Interviewer: What is the target, and where does the binder sit?

Designer: It is a PD-(D/E)XK nuclease family transposase from Ligilactobacillus agilis, possibly just one domain. A nanobody covers a largely hydrophobic site made of strands, loops and a helical stretch. The structures are computer models, and every binding effect is predicted from them rather than measured.

Interviewer: The target sequence is: MLCTNENGDQFNVELQMVDEHNLAQRSRYYHALITNNMLAAGVDYQALRETWVIFLCAFDYLGLGLASDYFQMLSHYADHHALGDGSHTVVLNAKGNWSEVNDELKGIFS

The starting nanobody is: QVQLVESGGGLVQAGGSLRLSCAASGLTDIPLIMGWFRQAPGKEREFVAAIYYQGGTDYADSVKGRFTISRDNSKNTQYLQMNSLKPEDTAVYYCAALPLSLRRGLRIIAYWGQGTQVTVSS

A model of the two together, with the target as the first chain:
Amino acid sequence: MLCTNENGDQFNVELQMVDEHNLAQRSRYYHALITNNMLAAGVDYQALRETWVIFLCAFDYLGLGLASDYFQMLSHYADHHALGDGSHTVVLNAKGNWSEVNDELKGIFS
Amino acid sequence: QVQLVESGGGLVQAGGSLRLSCAASGLTDIPLIMGWFRQAPGKEREFVAAIYYQGGTDYADSVKGRFTISRDNSKNTQYLQMNSLKPEDTAVYYCAALPLSLRRGLRIIAYWGQGTQVTVSS
Repeated sequence: MLCTNENGDQFNVELQMVDEHNLAQRSRYYHALITNNMLAAGVDYQALRETWVIFLCAFDYLGLGLASDYFQMLSHYADHHALGDGSHTVVLNAKGNWSEVNDELKGIFS
Repeated sequence: QVQLVESGGGLVQAGGSLRLSCAASGLTDIPLIMGWFRQAPGKEREFVAAIYYQGGTDYADSVKGRFTISRDNSKNTQYLQMNSLKPEDTAVYYCAALPLSLRRGLRIIAYWGQGTQVTVSS
């Protein structure tokens, strides 16, 4: 399911019933596909909107016991400072502890 | 204000059936996942069933083939049909929802009902 917010940011919500062990690679593919569609529509690189890939999983993808996890590009050496490329991946585990799911799952605030 | 209200719990004989309902009010965003959890005396809360925005469903192994989750999008209501009930199904059943809010950045907040008691006697 592809959604767009009021700022033009793109959200791809994908249901994952079975762990095919490729979720990270699919995240990379979805981000690239959405970005390519913006470029094909004539959007300049500086005007690229943010891309969010959200996996709704029926399984614990990383085995960490988290109900939700958030991934973005961070500097390895500079205190995890964000690169700011606008690519965001969220993994939700429907069998996890939903009491831990809150609005801290974002790299964006408006 | 989002509220989830469960109904349909009660006392039932083993082998019997119950249908739980969960009505959501004040929910303005698309619920990505709706589901049921249960907590038996002396145990931790456990997953029972989920239904996803696209209509996919998932179940705990202990209830597969006996329980069916469904939803009525026109009423913002989900249902748990519980058949072939066993004493081990005795618990407080909680409905839950995970809506996605896109209006002021990404917000994912879980909402819970107060719970409804299901008791299965032999």

Numbering runs sequentially along each chain, with no antibody scheme. What do the nanobody mutations Y52K and L106F do?

Designer: They are expected to hurt. In CDR2, Y52 lies against target L15, M17, L56 and A94, while L106 in CDR3 meets target F11, W52 and I54. The variant cannot be placed reliably, but a charged lysine probably suits that first, greasy patch poorly.

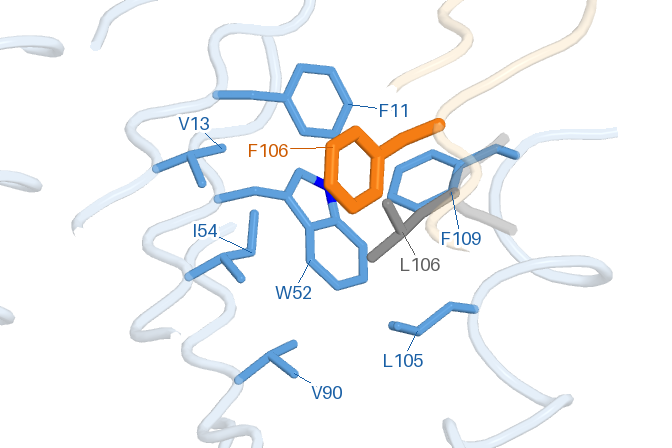
L106F (old side chain gray, new orange) is shown with target residues in blue, including F11, W52 and I54. In every panel, a dashed line is a polar contact in that particular model; the text follows the consensus of the predictions, so the two can differ.

Interviewer: What about M34V in CDR1 with I109P in CDR3?

Designer: This step should hurt too. M34 only grazes target W98, and I109 brushes target V101 and D103. Such faint contacts don't explain why the pose becomes uncertain.

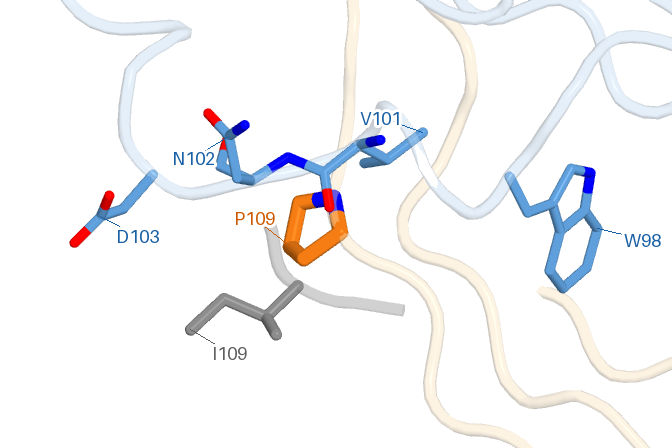
I109P is overlaid on the earlier pose near target V101, N102 and D103.

Interviewer: And Y52F with I109K?

Designer: That is expected to help, and it becomes the incumbent, the design that subsequent mutations build on. F52 keeps the tyrosine's contacts and adds target C57 and A58, while K109 reaches target N102. Losing the hydroxyl may let the ring settle better, though either mutation could be responsible.

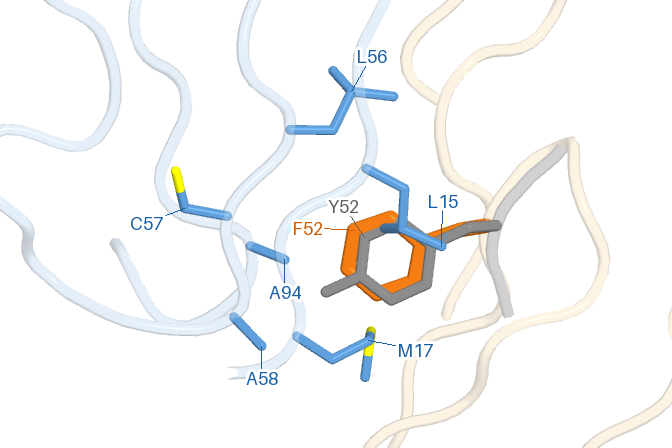
Y52F appears among target L15, M17, L56, C57, A58 and A94.

Interviewer: How do Q54Y and A110P fare?

Designer: The prediction is that they hurt. Position 54 in CDR2 trades target L15 for M1. In CDR3, P110 still touches target W98, but the backbone hydrogen bond with target V101 disappears, plausibly because proline has no amide hydrogen. Binder L98 also loses that valine.

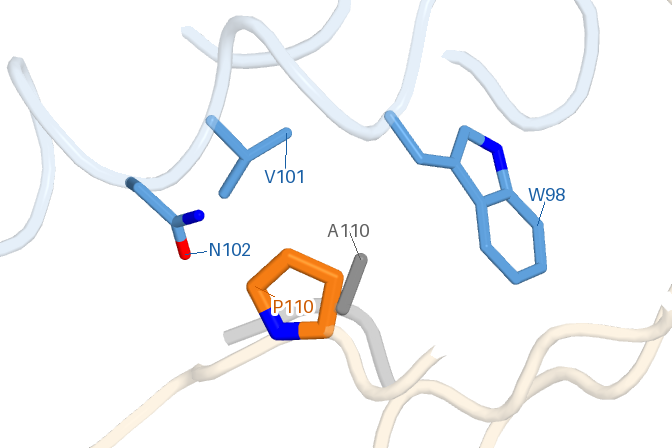
A110P is drawn beside target W98, V101 and N102.

Interviewer: What follows from F52L and L102A?

Designer: They are expected to hurt badly, and no dependable pose emerges. F52 spans the patch around target L56, and L102 in CDR3 rests on target F11. Shrinking both may leave too little hydrophobic contact.

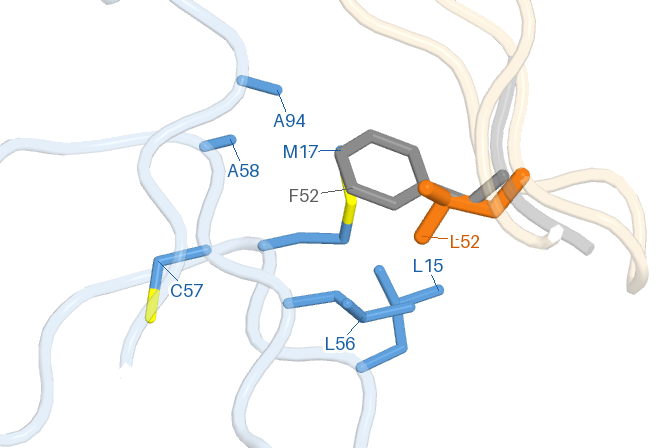
F52L is laid onto the earlier pose by target L15, M17 and L56.

Interviewer: And D58W with L98D?

Designer: Predicted binding suffers greatly, again without a trustworthy pose. D58 in CDR2 forms a salt bridge with target K95, and L98 in CDR3 leans on target W98 and V101. Burying aspartate against those nonpolar groups is probably costly.

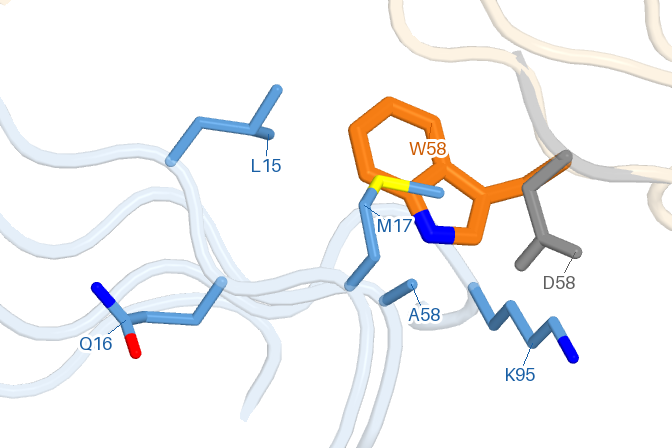
D58W is superimposed on the earlier pose near target M17, A58 and K95.

Interviewer: Suppose the step is D58F with K109Y?

Designer: It is expected to hurt. F58 gives up the salt bridge and spreads onto target L15, M17 and A94, while Y109 stays on target N102. Binder F52 loses target M17 and A58, suggesting that the two phenylalanines compete for one surface.

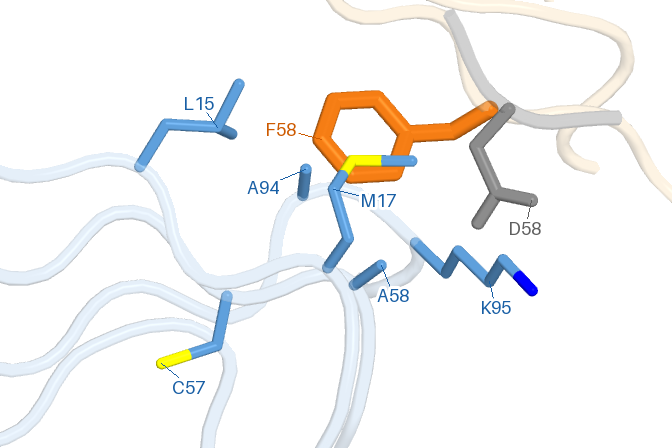
D58F is shown with target L15, M17, A58, A94 and K95.

Interviewer: What do F52S and L102K do?

Designer: They should hurt, and the nanobody shifts its pose. S52 touches only target C3, while K102 forms a salt bridge with target E50 and contacts D9, F11 and W52. Those contacts apparently cannot replace the ring's packing.

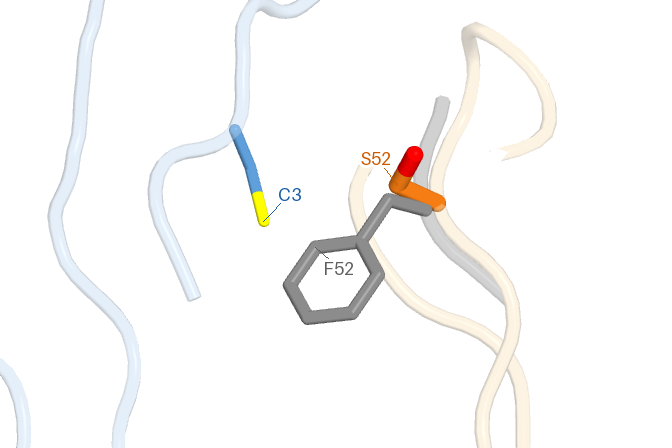
F52S appears by target C3, with the old binder laid onto the new pose.

Interviewer: What about I30Q and R107K?

Designer: Little difference is expected, so the incumbent stays. Neither residue at CDR1 position 30 holds a steady contact. In CDR3, R107's salt bridge with target E104 gives way to a faint touch on D103, so that bridge seems dispensable.

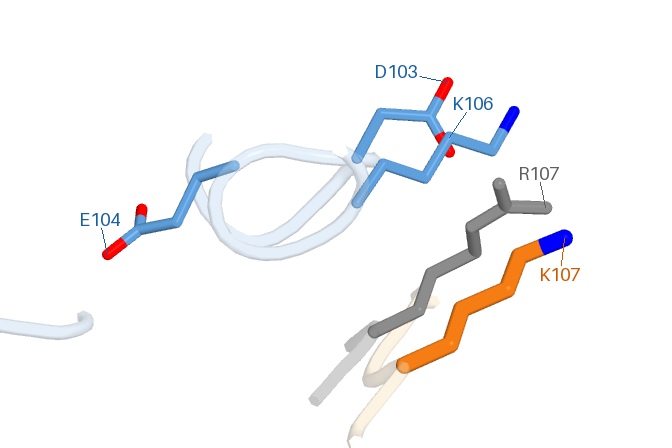
R107K is drawn with target D103, E104 and K106.

Interviewer: And L98G with R103Y, both in CDR3?

Designer: That pair is expected to hurt severely, leaving no reliable pose. R103 only skims target N5, E6 and N7. Glycine removes L98's packing against target W98 and V101 and may loosen the loop, making it the likelier cause.

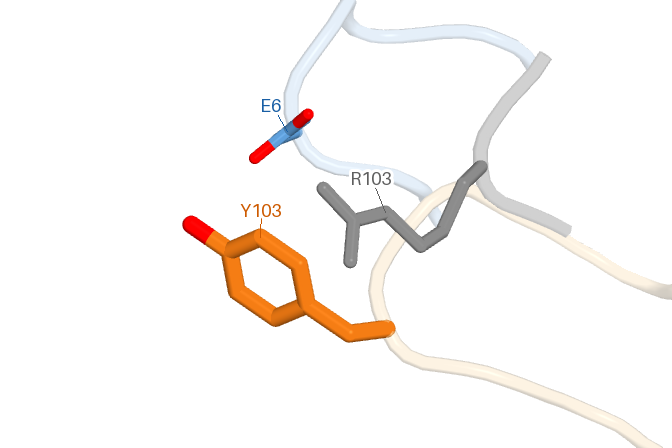
R103Y is overlaid on the earlier pose beside target E6.

Interviewer: What happens with F52Y and R107Y?

Designer: The models say they hurt. Y107 exchanges the salt bridge for contact with target K106 and F109, but Y52 loses target L56, C57 and A58. That fits the idea that the hydroxyl hinders the ring's seating.

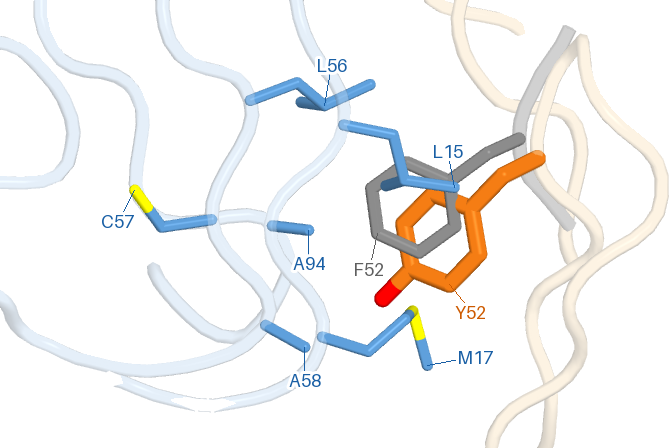
F52Y is shown among target L15, M17, L56, C57 and A58.

Interviewer: How about G56S and L106G?

Designer: Together they are expected to help, and both enter the incumbent. S56 in CDR2 gains a contact with target M17. G106 sheds the leucine's packing, including on target I54, but keeps its backbone hydrogen bond with target L105. Binder I108 now reaches I54, so the smaller residue may let its neighbours settle.

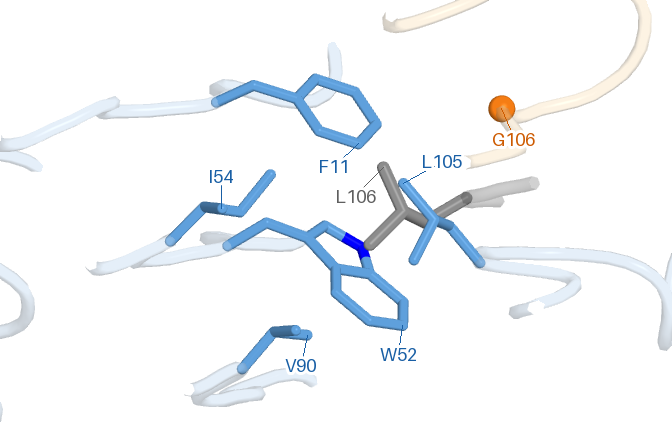
L106G appears with target W52, I54, V90 and L105.

Interviewer: From there, what do D58N and K109L do?

Designer: They should hurt a great deal, and the pose becomes uncertain. Asparagine removes the charge that pairs with target K95, while leucine replaces a lysine that now hardly reaches target V101 and N102. These contacts alone don't explain so large a drop.

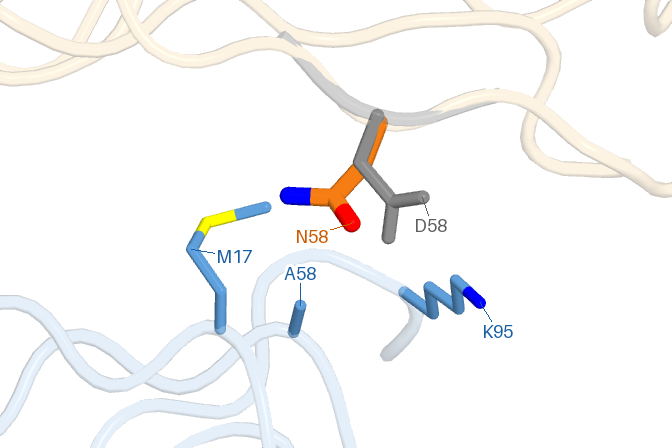
D58N is laid onto the earlier pose near target M17, A58 and K95.

Interviewer: And F52Y with I108M?

Designer: This step is expected to hurt sharply. Y52 loses target L56 and A58. In CDR3, M108 keeps target I54 and L105 but loses L92 and a backbone hydrogen bond with D103. Flexible methionine may fit less snugly than branched isoleucine, so two parts of the interface could weaken together.

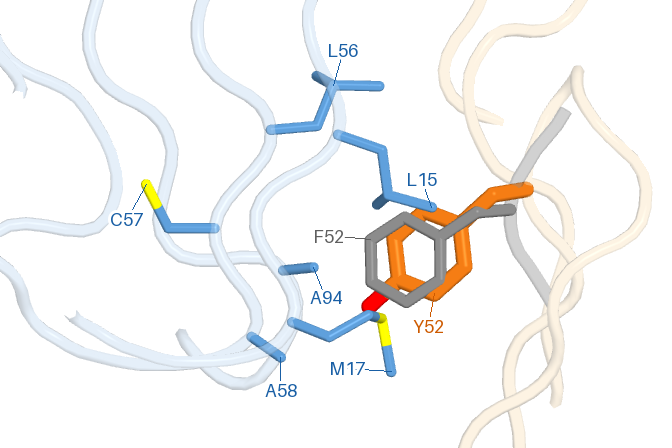
F52Y is drawn beside target L15, M17, L56, A58 and A94.

Interviewer: What about T57K and G106K?

Designer: They are predicted to hurt. Position 57 in CDR2 only brushes target M17 either way. K106 loses the backbone bond with target L105 and finds no steady partner, perhaps because the loop bends less easily without glycine.

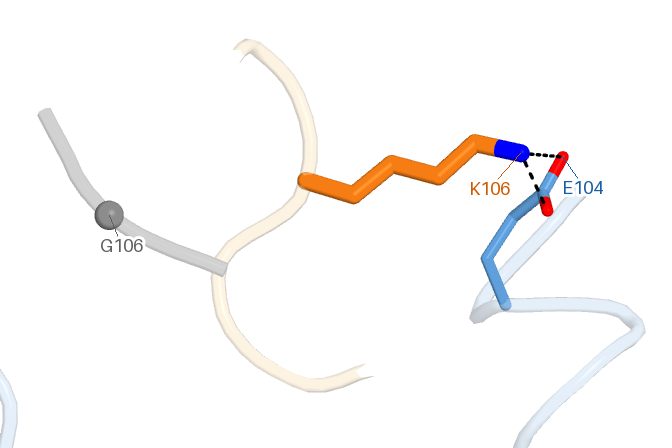
G106K appears near target E104, with the old binder overlaid on the new pose.

Interviewer: What comes of F52Q and G105W?

Designer: Expect them to hurt heavily. The pose changes, with Q52 leaving the hydrophobic patch for target M1 and C3. In CDR3, G105 grazes target N5, F11 and K106, whereas tryptophan makes no lasting contact. Like serine, polar glutamine seems unable to anchor position 52.

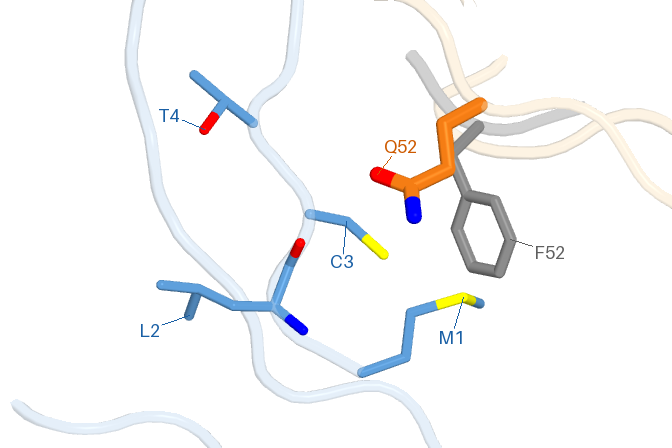
F52Q is shown by target M1 and C3, with the old binder laid onto the new pose.

Interviewer: And D58V with K109N?

Designer: These are expected to help, and both are kept. V58 loses the salt bridge and target M17 but nestles against target A58 and K95. N109 sits against target N102, and binder L100 gains target F11, although G106's backbone bond goes. Compact valine may fit beside F52 without crowding it, but its effect cannot be separated from asparagine's.

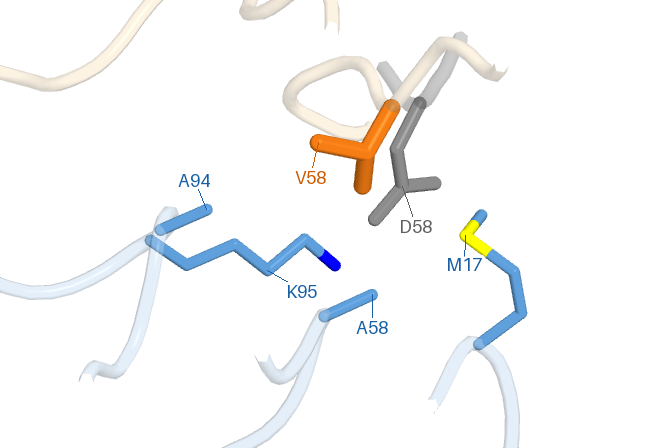
D58V is drawn with target M17, A58, A94 and K95.

Interviewer: Which design comes out best overall?

Designer: That one, carrying Y52F, G56S, D58V, L106G and I109N. It has a confidently modelled interface and is predicted to bind far better than the start.

Its sequence is: QVQLVESGGGLVQAGGSLRLSCAASGLTDIPLIMGWFRQAPGKEREFVAAIFYQGSTVYADSVKGRFTISRDNSKNTQYLQMNSLKPEDTAVYYCAALPLSLRRGGRINAYWGQGTQVTVSS

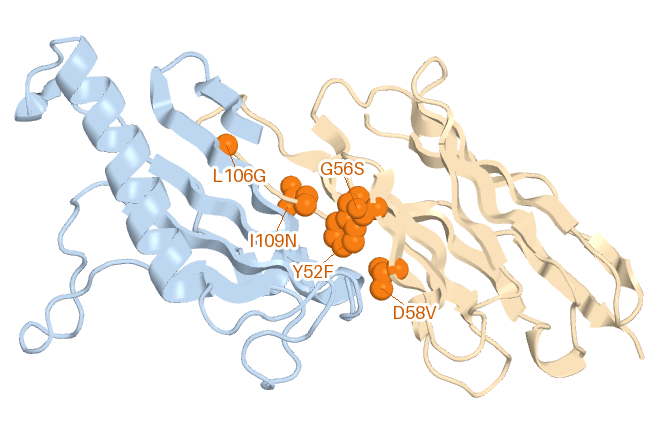
The final complex shows the target in pale blue and the binder in pale orange, with side chains changed from the start as orange spheres.

Interviewer: So what does this target want from a binder?

Designer: The predictions favor broad hydrophobic coverage, though paired mutations make each positional preference an inference. At binder position 52 they favor phenylalanine, lying across target L15, M17, L56 and A94. Binder I33, F37, L98 and W112 gather around target W98, L100 and L102 cover target F11, and I108 meets target I54, L92 and L105.

Around those anchors, they favor compact binder residues: serine at 56, valine at 58, glycine at 106, asparagine at 109 and alanine at 110. Neither the salt bridge to target K95 nor the one to E104 appears essential. They disfavor replacing the binder's ring at 52, losing the leucines at 98 or 102, placing a bulky aromatic at 58, and introducing proline at 109 or 110.